Engineer: The target is the C-type lectin domain of human NKG2-D type II integral membrane protein: PCPKNWICYKNNCYQFFDESKNWYESQASCMSQNASLLKVYSKEDQDLLKLVKSYHWMGLVHIPTNGSWQWEDGSILSPNLLTIIEMQKGDCALYASSFKGYIENCSTPNTYICMQ

The starting minibinder is: GIELTDSTVTIDKDGNEIHTHDFLVVLDGIEYDGEITISRDKNNLDVFSFLMILVYLDGVDMTDEVIDKHQELPLALREAAINAVRQ

Structure prediction before any mutation:
Amino acid sequence: PCPKNWICYKNNCYQFFDESKNWYESQASCMSQNASLLKVYSKEDQDLLKLVKSYHWMGLVHIPTNGSWQWEDGSILSPNLLTIIEMQKGDCALYASSFKGYIENCSTPNTYICMQ
Amino acid sequence: GIELTDSTVTIDKDGNEIHTHDFLVVLDGIEYDGEITISRDKNNLDVFSFLMILVYLDGVDMTDEVIDKHQELPLALREAAINAVRQ
């Protein structure tokens, strides 16, 4: 069961926050809700994300030492799961429609998606 | 090239300026229209948040397809929108 007013979909819980926060503040907000920023792991199980037209922080960060993108849980972004678009220099990524990640400066405020 | 056309400005609940610019762009000989929305941070007028891009062809939402093929477009739209706001 999901928290009150969260979206329950295919064994995951999602909440869209329209507060504008940088990536670190967004992460902390999700943690205070016993959640984390959005992790994208399956186009099939998360196909509701195709409906998302606006840009939101997700839990994907660039690891400078090896150049890889990792989720908050340490897993590496799977090949072909997201199209990564360099919209700006940065070490964080916004999620938007049809499984695209947009590189952005982690200090930039944006709305965000929490996931359980 | 990108041609910005109509623009609107609103204020969100936190006091940030929300700028929406309509645009026209020709890519591979096809003219698309669309809109880009950015937010200007009320506390730092040099900080812009990227909120949305929509791309249409004859009223049909082609955003995903166009960006997949022209991955440089979001950066170009961002730059055009920020420049327009700073004028």

Analyst: Every structure and binding outcome here comes from computation, not experiment.

Engineer: What does D14F do to the predicted strength of the complex?

Analyst: Strengthens it, so this mutant becomes the template for further substitutions. The binder's loop aspartate only grazes target S20, whereas phenylalanine rests against target D18 and E19. Removing a negative charge near these acidic residues while covering more surface probably explains the gain.

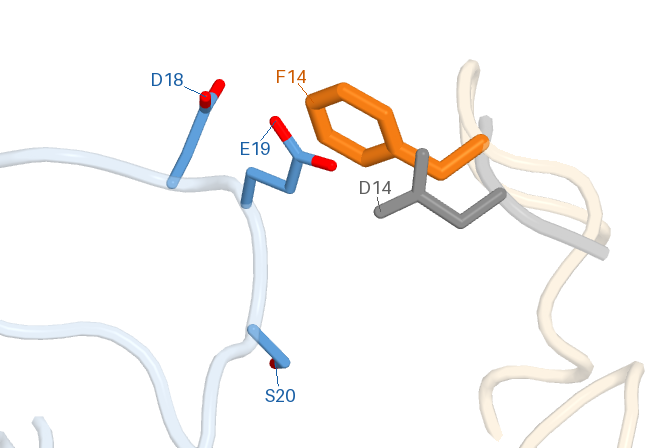
D14F beside target D18, E19 and S20, with the old side chain gray, the new one orange and target residues blue. The close-ups each come from a single predicted structure, whose polar contacts are dashed; the text goes by what most predictions agree on, which may be fewer bonds.

Engineer: True or false: compared with the template, D68N+Q71P changes predicted binding very little.

Analyst: False; it deteriorates. In the binder's first helix, D68 forms a salt bridge with target K100 that neutral asparagine cannot keep. In the following loop, Q71 leans on target I85, which proline hardly reaches. Either loss could matter, and the pair doesn't separate them.

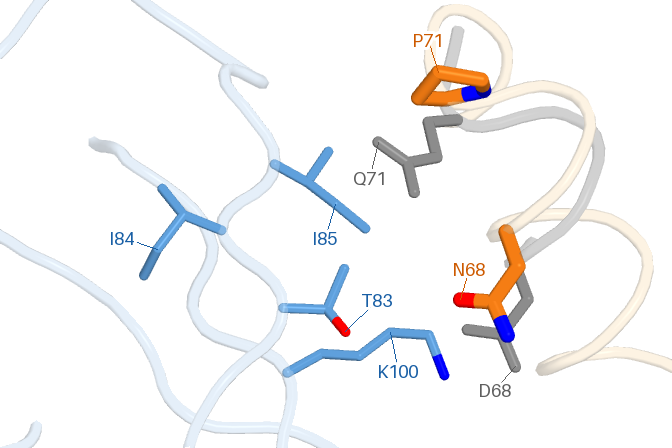
D68N+Q71P with target T83, I84, I85 and K100.

Engineer: In the model, does S49G tighten or loosen the complex?

Analyst: Neither appreciably, so serine stays. From the binder's fourth strand, S49 hydrogen-bonds to the backbone of target P109 and lies against N110. Glycine only skims that loop. New contacts elsewhere, including binder D41 against target P109, may compensate.

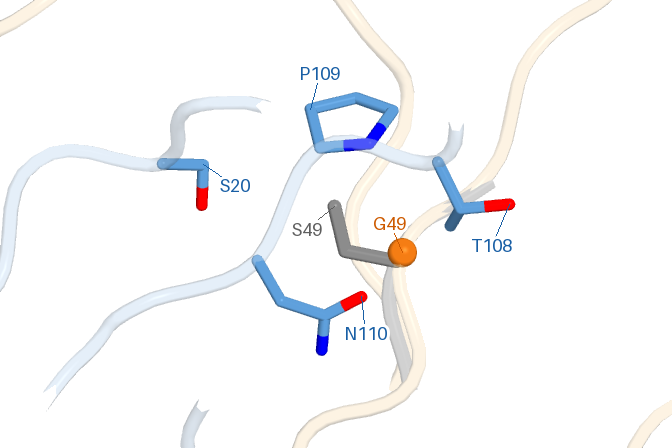
S49G with target S20, T108, P109 and N110.

Engineer: What does S39K+L75G do to the computed strength of the complex?

Analyst: Strengthens it slightly, and both substitutions join the template. S39, on the binder's third strand, has no steady partner, but the longer lysine hydrogen-bonds to target S20 and the backbone of D18. In the second helix, glycine gives up most of L75's contact with target M87. The new bonds may outweigh that loss, though neither substitution appears alone.

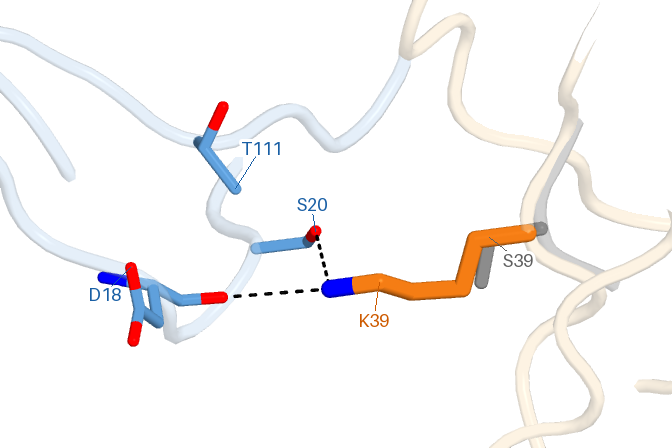
S39K with target D18, S20 and T111.

Engineer: True or false: L51K makes little difference to predicted binding.

Analyst: False; it gets worse. Either residue on the fourth strand makes a backbone-to-backbone hydrogen bond with target Y55. Elsewhere, binder K39 loses its bond to target D18, and binder V47 and S49 lose their packing against target P109 and N110. Lysine may disturb how the strand sits.

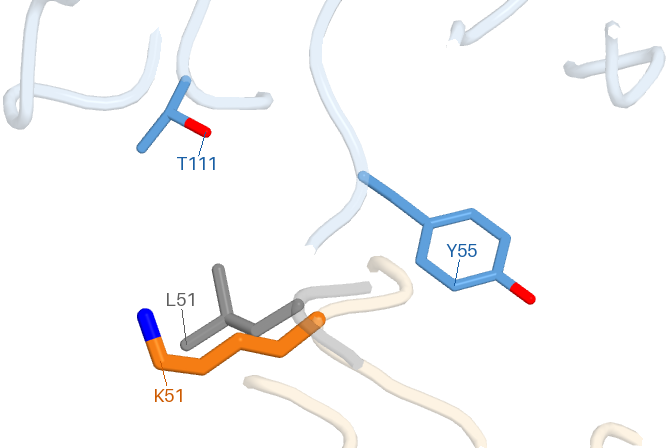
L51K with target Y55 and T111.

Engineer: Does I67F tighten or loosen the modelled complex?

Analyst: Neither, and the template keeps isoleucine. This first-helix residue lies against target K100, while phenylalanine meets target Y102 instead. It looks like an even exchange of packing partners.

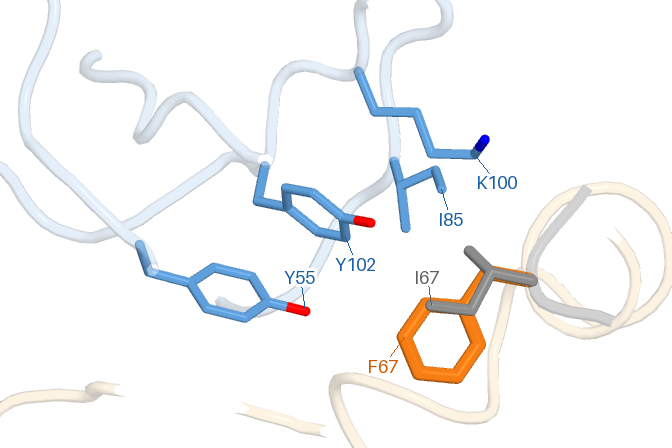
I67F with target Y55, I85, K100 and Y102.

Engineer: What does D64S do to predicted affinity?

Analyst: Nothing notable, so aspartate stays. In the first helix, D64 hydrogen-bonds to target S97 and S98 and forms a salt bridge with K100. Serine offers just a hydrogen bond to that lysine. Added packing by binder I67 and P74 around target I85 may make up the difference.

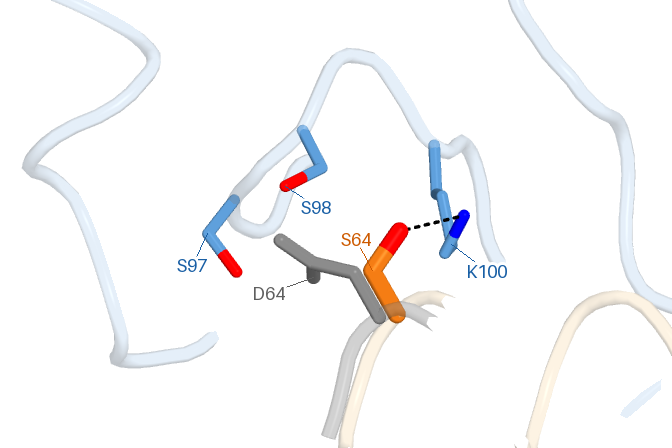
D64S with target S97, S98 and K100.

Engineer: True or false: R78S leaves computed binding much as it is.

Analyst: False; it deteriorates sharply. From the binder's second helix, arginine stretches along target M87 and Q88 and forms a salt bridge with E104. Serine merely brushes M87, and is probably too short to cover this patch. The salt bridge from binder D61 to target K53 also disappears.

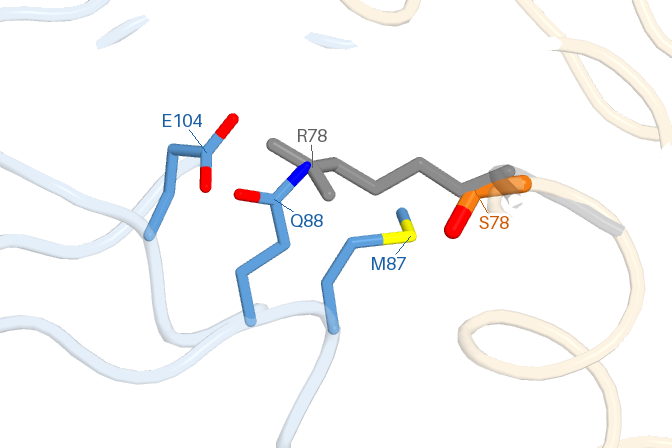
R78S with target M87, Q88 and E104.

Engineer: In the model, does F50V tighten or loosen the complex?

Analyst: It tightens it, and V50 enters the template. Both side chains sit against target Y55 and M87 from the fourth strand. A backbone hydrogen bond to target N110 goes, while binder P74 regains contact with target I85. Valine is compact and suits strands, so it may fit more easily, but the contacts alone don't explain the gain.

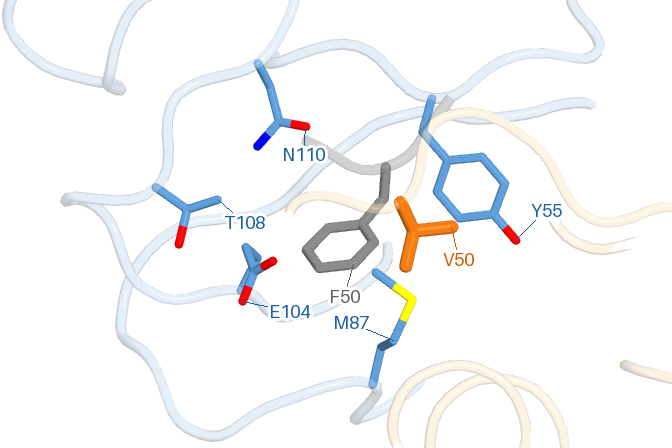
F50V with target Y55, M87, E104, T108 and N110.

Engineer: What does F14Y do to the expected strength of the complex?

Analyst: Nothing notable, so F14 remains. Tyrosine keeps the ring against target D18 and E19 and adds a hydrogen bond to D18. That bond may be worth little where water competes for the same groups.

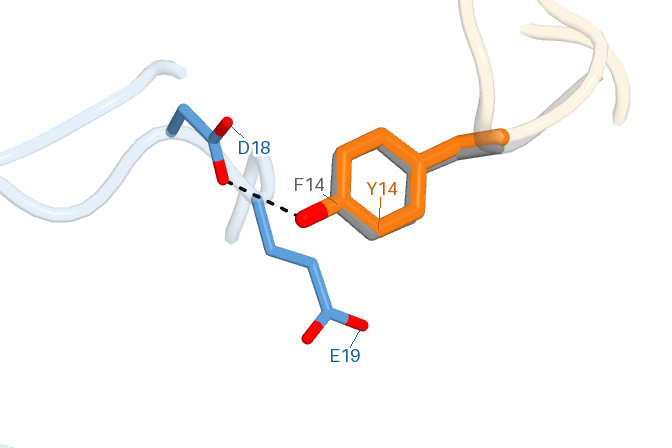
F14Y with target D18 and E19.

Engineer: True or false: S49Y+D64A changes predicted binding very little.

Analyst: False; it becomes far weaker. Tyrosine trades serine's bond to the target P109 backbone for one to target S20, and spreads over T108, P109 and N110. Alanine loses D64's polar links to target S97, S98 and K100. Since glycine at binder position 49 and serine at 64 are tolerated, crowding at 49, complete loss of polarity at 64, or both could be responsible.

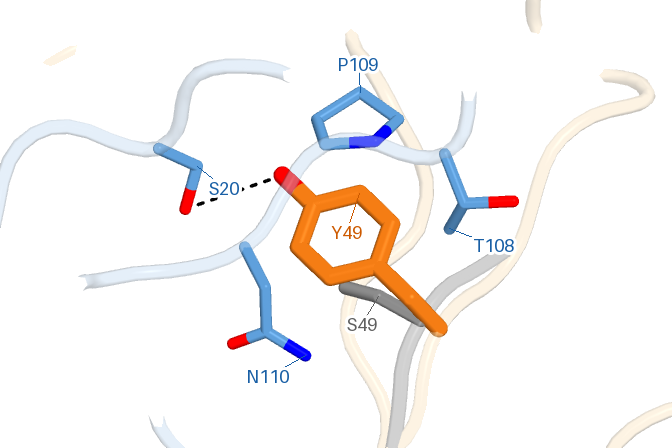
S49Y with target S20, T108, P109 and N110.

Engineer: Does F14D+V50F tighten or loosen the computed complex?

Analyst: It loosens it greatly. Both positions return to their starting residues. Aspartate loses the ring's contact with target D18 and E19, and binder K13 loses its salt bridge to D18. Phenylalanine at 50 meets target M87 and E104 but leaves Y55. The result agrees with the separate gains from D14F and F50V.

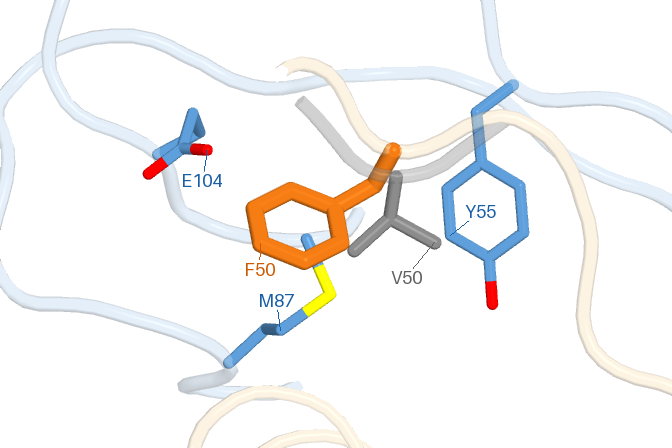
V50F with target Y55, M87 and E104.

Engineer: What does V50L do to the predicted strength of the complex?

Analyst: Very little, and valine stays. Leucine contacts the same target Y55 and M87 and restores the backbone hydrogen bond to N110. This hydrophobic patch seems to accept either modest aliphatic side chain.

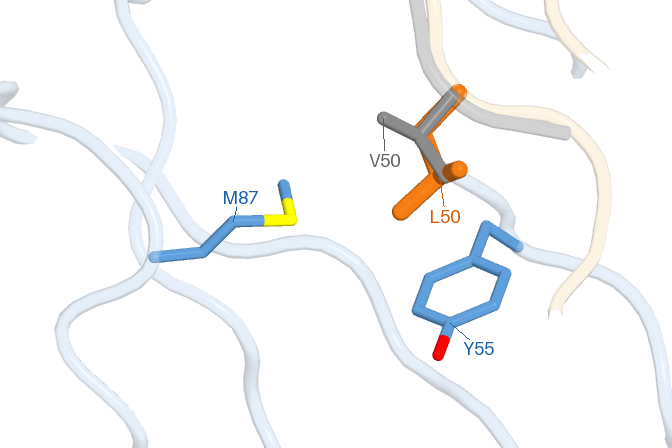
V50L with target Y55 and M87.

Engineer: True or false: D61N+I67F hardly alters modelled binding.

Analyst: True, so neither is kept. Asparagine removes the salt bridge from binder loop residue D61 to target K53, and phenylalanine again shifts from target K100 to Y102. Binder D64 also loses its bridge to K100. Those charge pairs appear dispensable in this mutant.

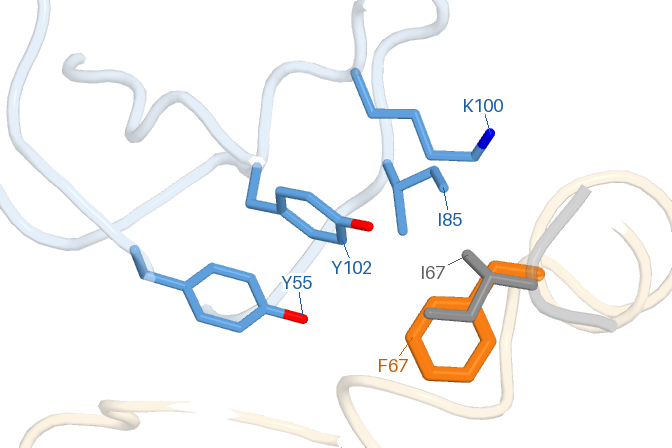
I67F with target Y55, I85, K100 and Y102.

Engineer: In the model, does R78H tighten or loosen the complex?

Analyst: Neither, and arginine stays. In this template, R78 rests on target M87 and Q88 without the bridge to E104. Histidine preserves that packing and hydrogen-bonds to Q88. Set beside R78S, this suggests that covering the patch matters more than carrying a full positive charge.

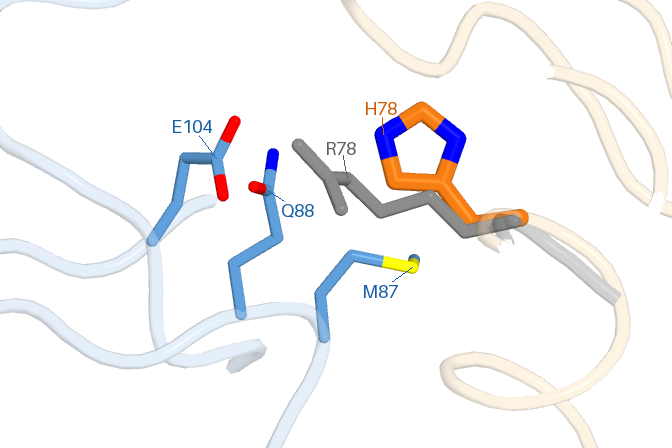
R78H with target M87, Q88 and E104.

Engineer: What does I67F alone do to predicted affinity, now that the template has V50?

Analyst: Again nothing notable, so I67 remains. The ring swaps target K100 for Y102, and binder V47 picks up target P109. The extra bulk seems to fit without adding an advantage.

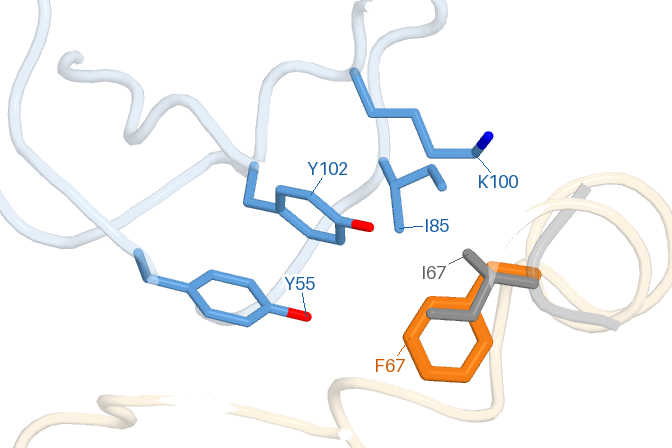
I67F among target Y55, I85, K100 and Y102.

Engineer: True or false: S49M+V50W has little effect on computed binding.

Analyst: False; it falls steeply. Methionine lies against target P109 and N110 but lacks serine's hydrogen bond. Tryptophan reaches target L94 as well as Y55 and M87, while binder P74 loses target I85 and M87. Bulky neighbours on the strand may push the second helix away, though neither substitution can be singled out.

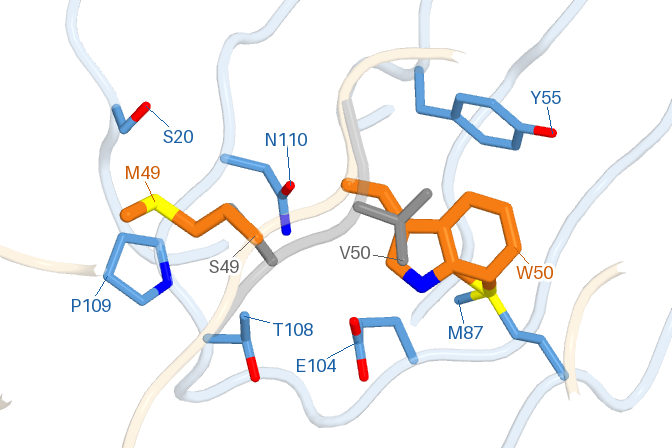
S49M+V50W with target Y55, M87, P109 and N110.

Engineer: Does L51Q tighten or loosen the modelled complex?

Analyst: Neither, so leucine stays. The backbone hydrogen bond with target Y55 persists, although binder R78 loses contact with target M87. Neutral glutamine is tolerated where lysine fares worse in an earlier template, which suggests that the difficulty is positive charge more than polarity.

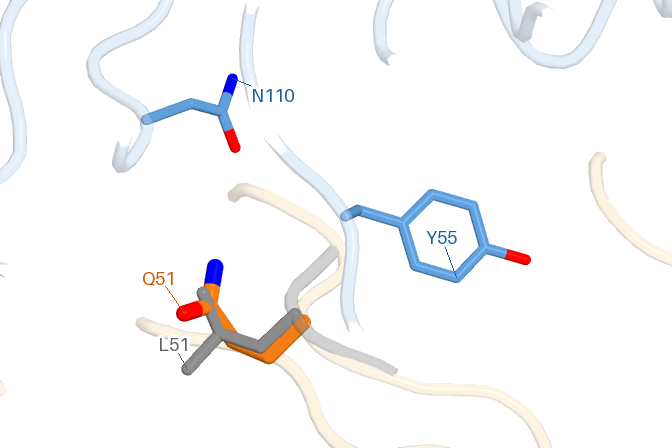
L51Q with target Y55 and N110.

Engineer: Which design comes out best overall?

Analyst: The one carrying D14F+S39K+F50V+L75G, which is predicted to bind far better than the start and has a confidently modelled interface: GIELTDSTVTIDKFGNEIHTHDFLVVLDGIEYDGEITIKRDKNNLDVFSVLMILVYLDGVDMTDEVIDKHQELPGALREAAINAVRQ

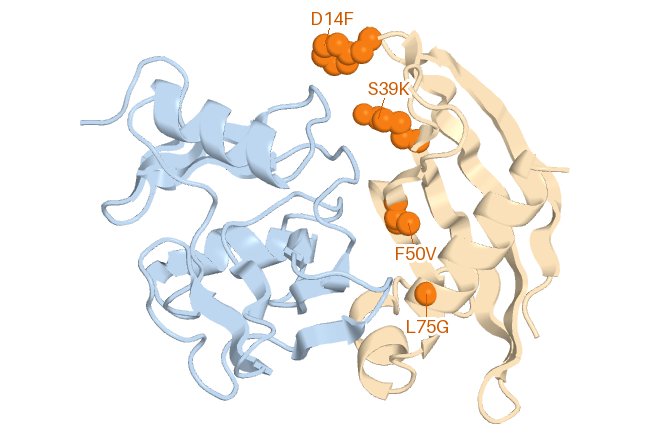
The whole final complex, with the target pale blue, the binder pale orange and side chains that differ from the start as orange spheres.

Engineer: What does this target want from a binder?

Analyst: The predictions favor a strand whose backbone bonds to target Y55 through binder position 51, with a neutral side chain there, such as leucine or glutamine. Beside it, they favor valine or leucine at 50 against target Y55 and M87, and a small residue at 49 by target P109.

Around that strand, they prefer an aromatic ring at binder position 14 over target D18 and E19, and arginine or histidine at 78 to cover target M87 and Q88. Lysine at 39, reaching target S20, brings a slight gain in company with glycine at 75. Binder D68 and Q71, facing target K100 and I85, are best kept, while 61, 64 and 67 allow some variation.

They disfavor aspartate at binder position 14, phenylalanine at 50, lysine at 51 and serine at 78, along with the pairs D68N+Q71P, S49Y+D64A and S49M+V50W. A larger side chain that touches more of the target does not necessarily give a tighter predicted complex.